Q: What are the target and the starting design?

A: The target is a macro domain-containing protein from Porphyromonas: MTARQLPNGWQQLSDRSDSQYTPECISVLQENEIFIFGSNLLGRHMGGAARTAHRVFNAEMGVFEGLTGQAYALPTLDKDMHPVTPEALRASFHRLLLFVLDHSKLTFYLTEVGCGIAGWPIEDVRDLLWKAVRELSEEAYELRAMPTNLLIPKRFSKS

The starting design is a 64-residue minibinder: ESPLARYIRAAYFPDGNLEQAEDMEPIEIESAKQFVAEFESYDLTPEERELLDALKRSLAKAEQ

The two are predicted to dock like this:
Amino acid sequence: MTARQLPNGWQQLSDRSDSQYTPECISVLQENEIFIFGSNLLGRHMGGAARTAHRVFNAEMGVFEGLTGQAYALPTLDKDMHPVTPEALRASFHRLLLFVLDHSKLTFYLTEVGCGIAGWPIEDVRDLLWKAVRELSEEAYELRAMPTNLLIPKRFSKS
Amino acid sequence: ESPLARYIRAAYFPDGNLEQAEDMEPIEIESAKQFVAEFESYDLTPEERELLDALKRSLAKAEQ
Repeated sequence: MTARQLPNGWQQLSDRSDSQYTPECISVLQENEIFIFGSNLLGRHMGGAARTAHRVFNAEMGVFEGLTGQAYALPTLDKDMHPVTPEALRASFHRLLLFVLDHSKLTFYLTEVGCGIAGWPIEDVRDLLWKAVRELSEEAYELRAMPTNLLIPKRFSKS
Repeated sequence: ESPLARYIRAAYFPDGNLEQAEDMEPIEIESAKQFVAEFESYDLTPEERELLDALKRSLAKAEQ
């Protein structure tokens, strides 16, 4: 009877419109908006979405995880340019979610990290993202919620 | 195609023309030089070697 209660700062995806998912192409952001991209552990931001992060959103070369400029680096490739382990990717999603929740005045746009150069199937990355959500909140996982200030790709919303 | 090969193509040869790399800012040129130095001694596939060598040639031209 009584519905589960979401923690503060979370929103059910069922309450979102299509405009509340990450656009397929992002070329401009407002000052408080952050571009989340997949990085390599060398911090060489020239491939795929990392190129946009560096050239458009001022991601700092050499910084492979976290916020610089208007971009947040999320590691998907190691120093040898091999995909990181699933456990490492899930842990990086966990740290991202905590950062997003701690920065409620910023709006974050998650791209399809790991699904380009690193070659991860969409569903595998999606499942790791939702495992990280569950680690933070069983209720958010059960209600299919994300932080209110985090937009995710439409393809990461399906289960 | 390996992620290393995909990275080199996307970063430096987005048009597919291995004779001329994408124009680069000075910090990007320095990053590319460090990238070549890092991977030069790796046991690369033929495709990865071809791409790394193309990048090396482009960096050498830029210094002329």

All structures and effects on binding here come from computer prediction, not laboratory measurement.

Q: How does the binder sit?

A: Its first helix lies against target loops, with Tyr7 among the target's Met46, Gly47, Met81 and Ile117. The binder's connecting loop and the start of its second helix bring acidic residues to a target helix bearing Arg51, His54 and Arg55. Further along, the binder meets the target's Leu42, Arg44 and Asp80. Each round mutates the template, meaning the best design so far, and is compared with it.

Q: Round 1 combines Y7F and A10D. Tyr7 has that packing plus a hydrogen bond to the target's Arg44 backbone, while Ala10 only grazes the target around Gly47. Do they undermine the template?

A: No, the variant is predicted to keep pace, and the template stays. Phe7 retains the packing without the hydrogen bond, and Asp10 bonds to the target's Gly48 backbone. The ring may matter more than its hydroxyl, though one mutation could be offsetting the other.

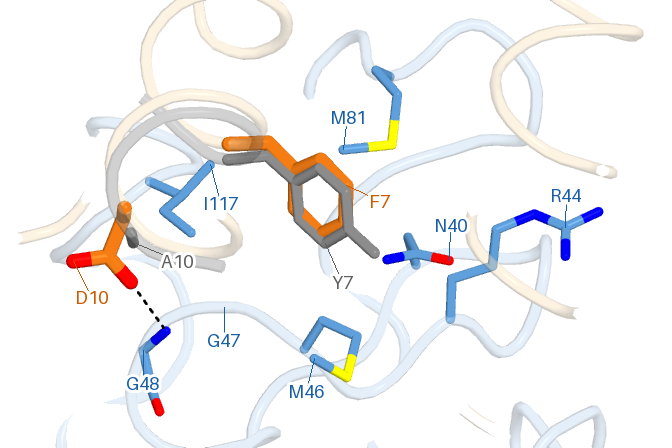
Y7F and A10D near target Arg44, Gly48 and Met81, with old side chains gray, new ones orange and target residues blue. Dashes in these pictures mark polar contacts in a single prediction; the text goes by what most predictions agree on, which may be fewer bonds.

Q: Round 2 pairs A10E, at that lightly engaged alanine, with F35H, where Phe35 rests on the target's Arg44. Is this a downgrade?

A: Yes, a large predicted downgrade, with no reliable binding arrangement. Glutamate may be too long for position 10, or histidine too polar to replace Phe35, but the two cannot be separated.

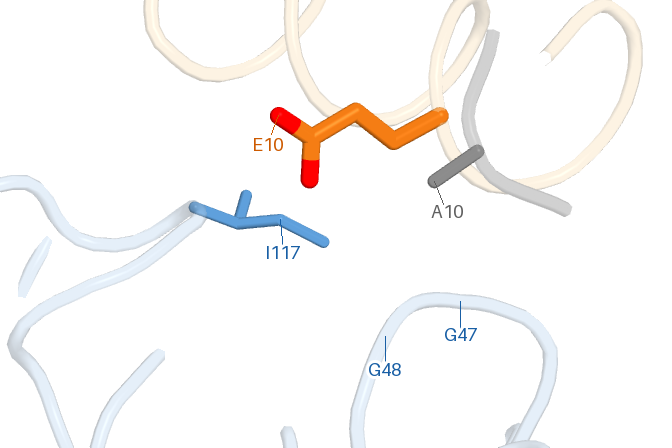
A10E beside target Gly47, Gly48 and Ile117.

Q: Round 3 is P3Y. Pro3, in the first helix, leans on the target's Ile117. Is binding tightened or loosened?

A: Tightened, by the look of the prediction, so Tyr3 enters the template. It lies against the target's His82 and Pro83, and rings like these plausibly suit an aromatic partner. The rest of the binder adjusts too: Ala10 reaches target Ile117, and Tyr12 and Met24 meet target Met46, while Tyr7 leaves Met46 and Gly47.

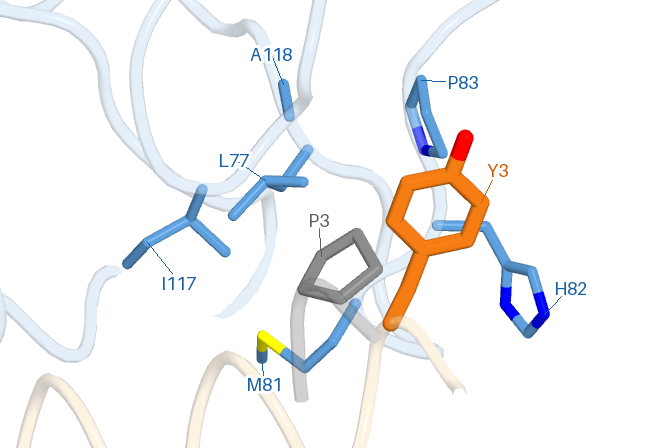
P3Y with target His82, Pro83 and Ile117.

Q: Round 4 tries Y3N, replacing the ring that sits on target His82 and Pro83. A help, a hindrance or neither?

A: A predicted hindrance, so Tyr3 stays. Asn3 hydrogen-bonds to the target's Ile117 backbone but gives up the ring packing, and the binder's Arg6 and Met24 lose packing as well. A small polar side chain seems poor compensation for that nonpolar contact.

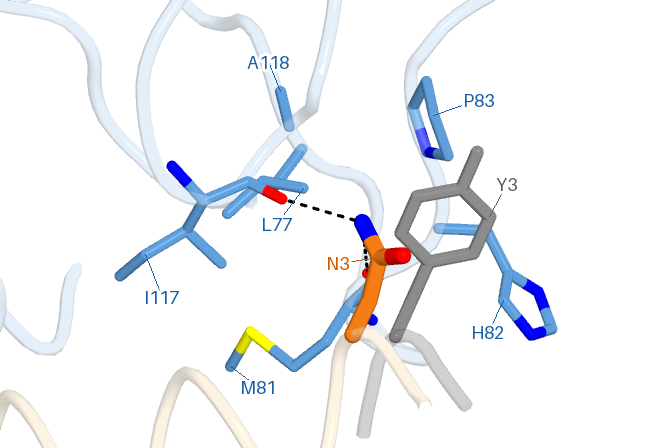
Y3N near target His82, Pro83 and Ile117.

Q: Round 5 combines Y3P and E22I. Tyr3 covers target His82 and Pro83, and Glu22, in the binder's loop, now just brushes target Arg51. Is the variant an improvement?

A: No, it is predicted to be on par, and neither mutation is kept. Pro3 still touches His82, and Ile22 lies along Arg51, whose long stem can accept a nonpolar neighbor. Proline may preserve enough packing, or isoleucine may make up a loss.

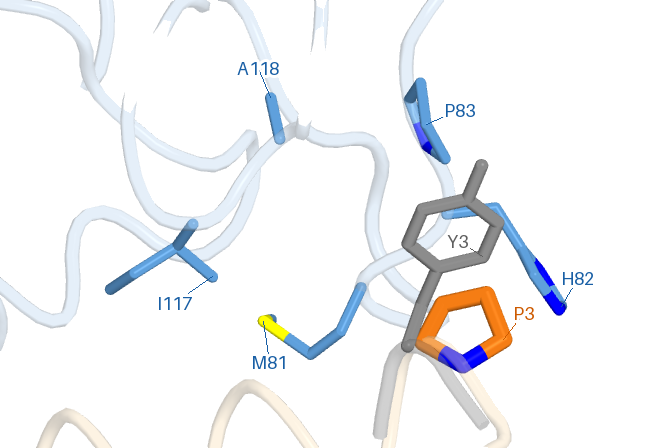
Y3P beside target His82 and Pro83.

Q: Round 6 changes the same residues, with the same contacts, through Y3N and E22R. Does it bind better?

A: No, it is predicted to bind far worse, with no convincing placement on the target. Y3N alone costs less, so Arg22 probably adds to the damage. A positive charge facing the target's Arg51 and Arg55 would be repelled.

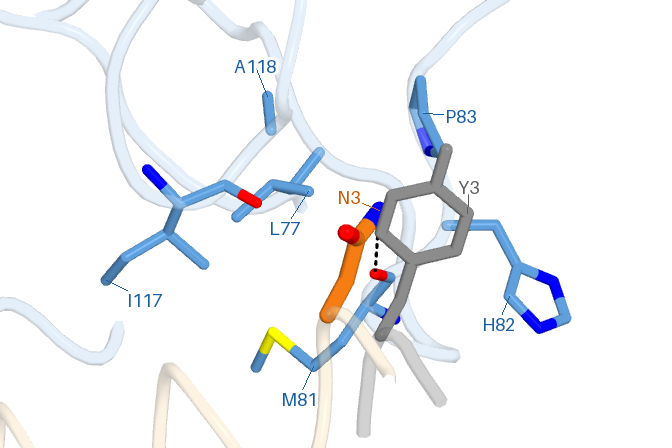
Y3N with target Met81, His82, Pro83 and Ile117.

Q: Round 7 is D23S. Asp23, in the loop, hydrogen-bonds through its backbone to target Arg55. Does the mutation undermine the template?

A: No, it keeps pace in the prediction, and Asp23 remains. Ser23 makes the same bond. Because that bond uses the main chain, the side chain probably matters little.

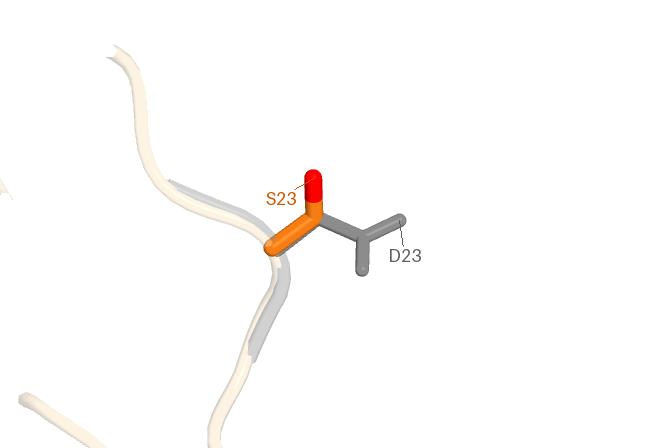
D23S, with no target residue close enough to be drawn.

Q: Round 8 is Y7A. Tyr7 currently nestles against target Met81 and Ile117 and bonds to the Arg44 backbone. Should this count as a downgrade?

A: Yes, a severe one in the prediction, which finds no dependable way to seat the binder. Alanine removes both ring and hydroxyl, probably leaving a hollow in the middle of the interface.

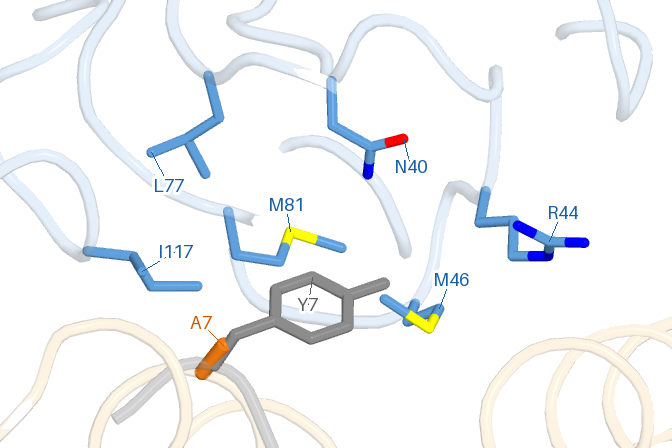
Y7A amid target Arg44, Met81 and Ile117.

Q: Round 9 puts Y7Q in that same spot between target Arg44, Met81 and Ile117. Tighter or looser?

A: Much looser, as modelled, and the binder's position is again uncertain. Glutamine can form hydrogen bonds but lacks a broad nonpolar face. Since the Phe7 variant holds up, the aromatic ring looks like the important feature.

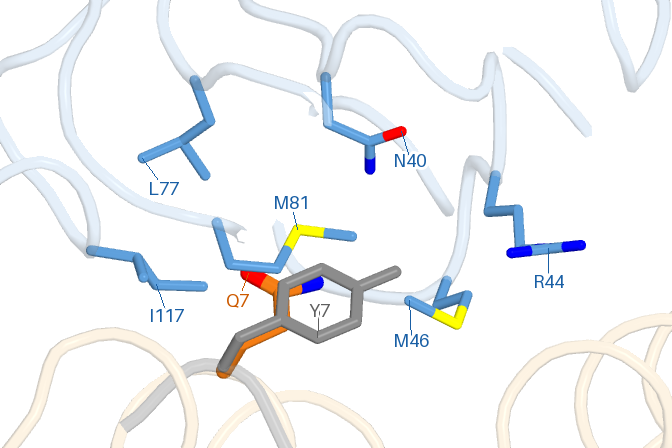
Y7Q amid target Arg44, Met81 and Ile117.

Q: Round 10 is E28I, in the second helix. Glu28 touches target Met46 and His54, hydrogen-bonds to His54 and forms a salt bridge with Arg55. What is the verdict?

A: A major predicted hindrance, leaving no trustworthy complex, so Glu28 stays. Isoleucine can pack, but it offers neither a charge nor a side-chain hydrogen bond. This basic patch of the target appears to need an acidic partner here.

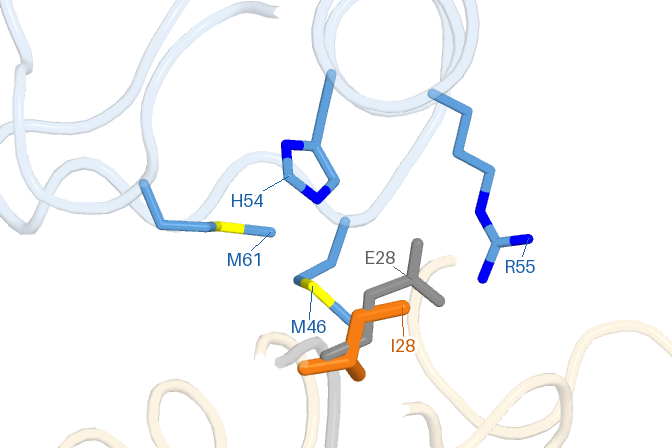
E28I facing target Met46, His54 and Arg55.

Q: Round 11 is E38H. Glu38, later in the second helix, hardly reaches target Leu42. Is this an improvement?

A: Yes, a predicted improvement, and His38 joins the template. It settles against Leu42 and hydrogen-bonds to the target's Lys79 backbone. Histidine combines a flat face with polar nitrogens, which likely suits a spot offering both a leucine and exposed backbone. The binder's Glu22 also regains a salt bridge with target Arg55, and its Ser31 and Gln34 pack against target Met61 and Arg44, respectively.

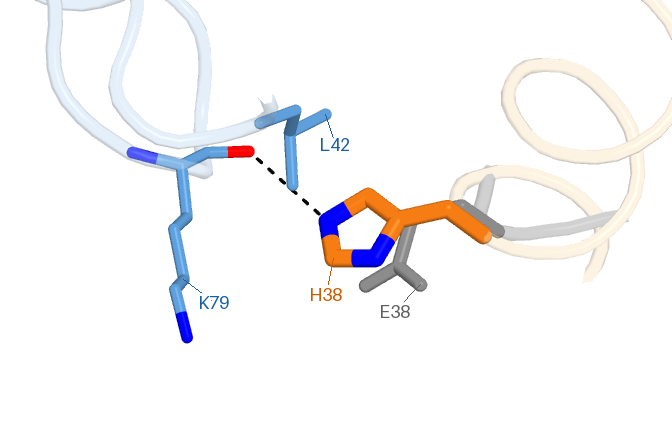
E38H next to target Leu42 and Lys79.

Q: Round 12 combines A11W and S31E. Ala11 touches target Met46 and bonds through its backbone to Arg51, while Ser31 sits against target Met61. Does binding get better?

A: No, predicted binding falls sharply, and no clear bound arrangement emerges. Tryptophan may overcrowd the space beside Met46, or glutamate may press a charge against nonpolar Met61. Either or both could be responsible.

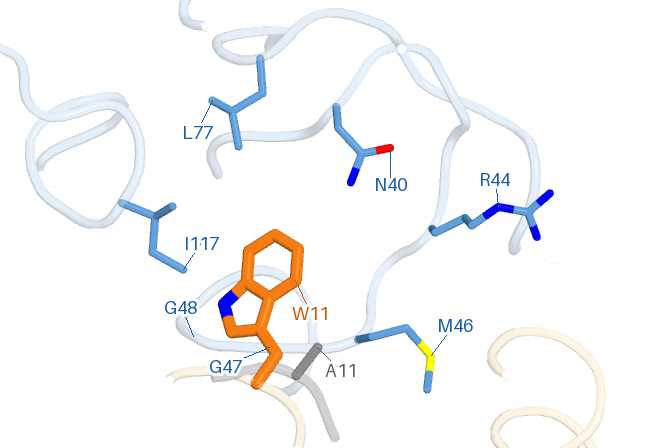
A11W near target Met46, Gly47 and Gly48.

Q: Round 13 is Q34E. Gln34, in the second helix, lies against target Arg44 and hydrogen-bonds to it. Does this undermine the template?

A: No, it is expected to keep pace, and Gln34 is retained. Glu34 keeps the packing and makes a salt bridge with Arg44. That may add little because the existing hydrogen bond already serves, and a charged group costs more to draw out of water.

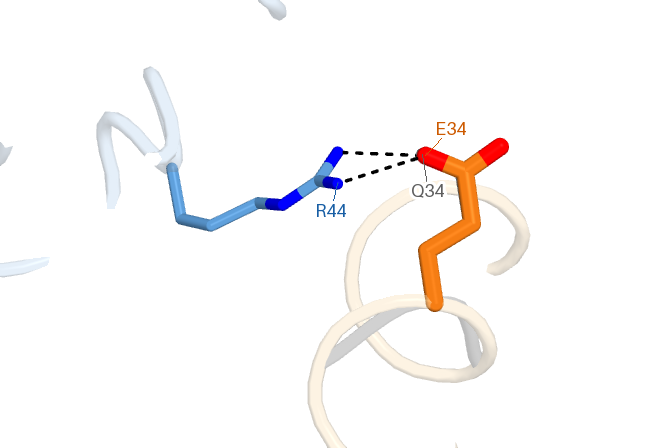
Q34E beside target Arg44.

Q: Round 14 pairs A11V with E25D. Ala11 still contacts target Met46 and Arg51, and Glu25, in the loop, only skims target His54. Is the pair a downgrade?

A: No, a predicted upgrade, and both mutations enter the template. Val11 fits against target Met46 and Gly47, and the shorter Asp25 hydrogen-bonds to His54. Binder residues Tyr7 and Ile27 gain packing on target Leu77 and His54, respectively, although Glu28 loses its hydrogen bond to His54 and Glu22 its bridge to Arg55. Snugger filling and a better-placed acid are both plausible causes, and neither can be singled out.

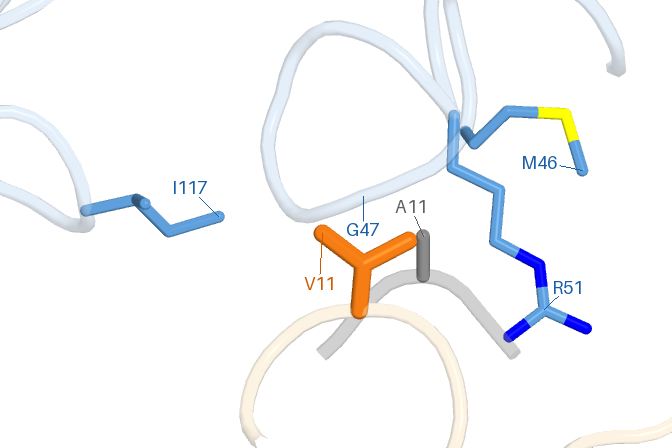
A11V with target Met46, Gly47 and Arg51.

Q: Round 15 is V11H, replacing the valine on target Met46 and Gly47. Is binding tightened or loosened?

A: Loosened, according to the prediction, so Val11 stays. His11 touches the same residues, and the binder's Phe35 and Phe39 even gain packing, so the contacts do not explain the drop. Perhaps a larger, more polar ring fits this tight spot less comfortably.

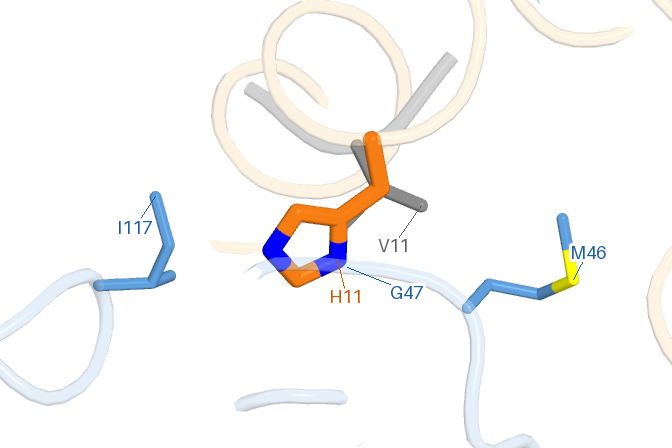
V11H against target Met46 and Gly47.

Q: Round 16 tries Y3P alone, with Tyr3 still on target His82 and Pro83. Help, hindrance or neither?

A: Neither, really, as computed, and Tyr3 remains. Pro3 keeps the His82 contact but not Pro83. Tyrosine's advantage in round 3 therefore seems to depend on the rest of the design: proline now touches His82, whereas in the starting design it leans on target Ile117.

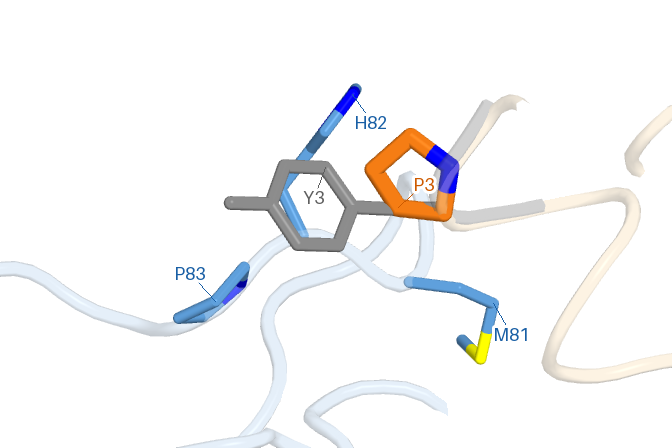
Y3P near target Met81, His82 and Pro83.

Q: Round 17 is F35W. Phe35, in the second helix, now rests on target Met81. Is the variant an improvement?

A: No, the prediction puts it on par, so Phe35 stays. Trp35 spans target Arg44 and Met81, but the binder's Tyr7 loses its hydrogen bond to the Arg44 backbone. There seems to be room for a larger ring, with gain and loss perhaps cancelling.

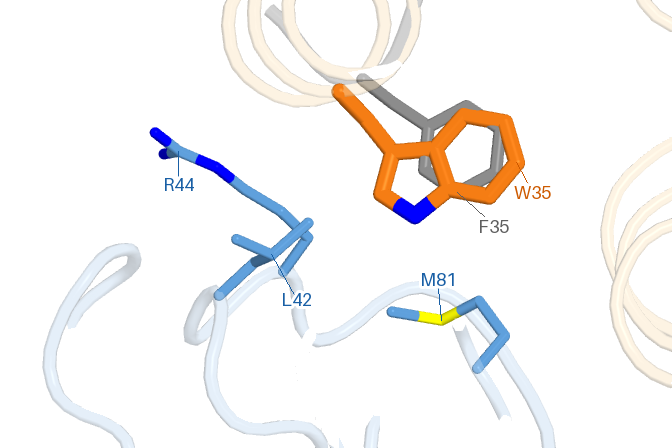
F35W with target Leu42, Arg44 and Met81.

Q: Which design is best overall?

A: The round 14 design, carrying P3Y, A11V, E25D and E38H. It is predicted to bind far better than the start, with a confidently modelled interface.

Its sequence is: ESYLARYIRAVYFPDGNLEQAEDMDPIEIESAKQFVAHFESYDLTPEERELLDALKRSLAKAEQ

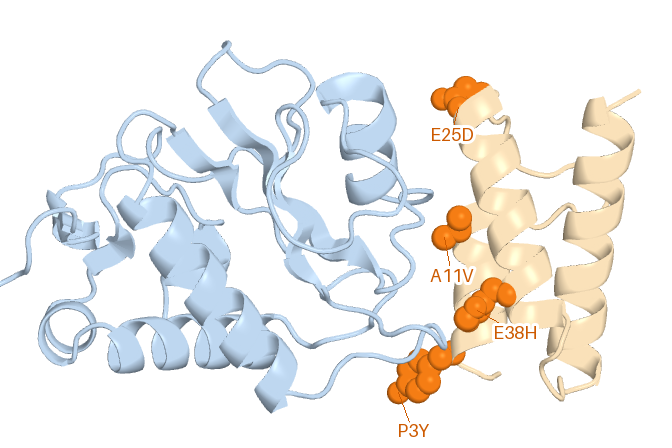
The whole final complex, with the target pale blue, the binder pale orange and side chains that differ from the start as orange spheres.

Q: What does this target want from a binder?

A: The predictions favor an aromatic ring at binder position 7, against target Leu77, Met81 and Ile117, and glutamate at 28, facing target His54 and Arg55. Around these anchors they favor histidine at 38, for target Leu42 and the Lys79 backbone, and tyrosine or proline at 3, beside target His82. Valine at 11, on target Met46 and Gly47, and aspartate at 25, bonded to His54, are favored as a pair.

Other binder positions look more forgiving: 23 takes aspartate or serine, 34 glutamine or glutamate, and 35 phenylalanine or tryptophan.

The predictions argue against alanine or glutamine at 7, isoleucine at 28, asparagine at 3, histidine at 11 and probably a positive charge at 22, near the target's arginines. A10E with F35H and A11W with S31E are also disfavored, though only as pairs.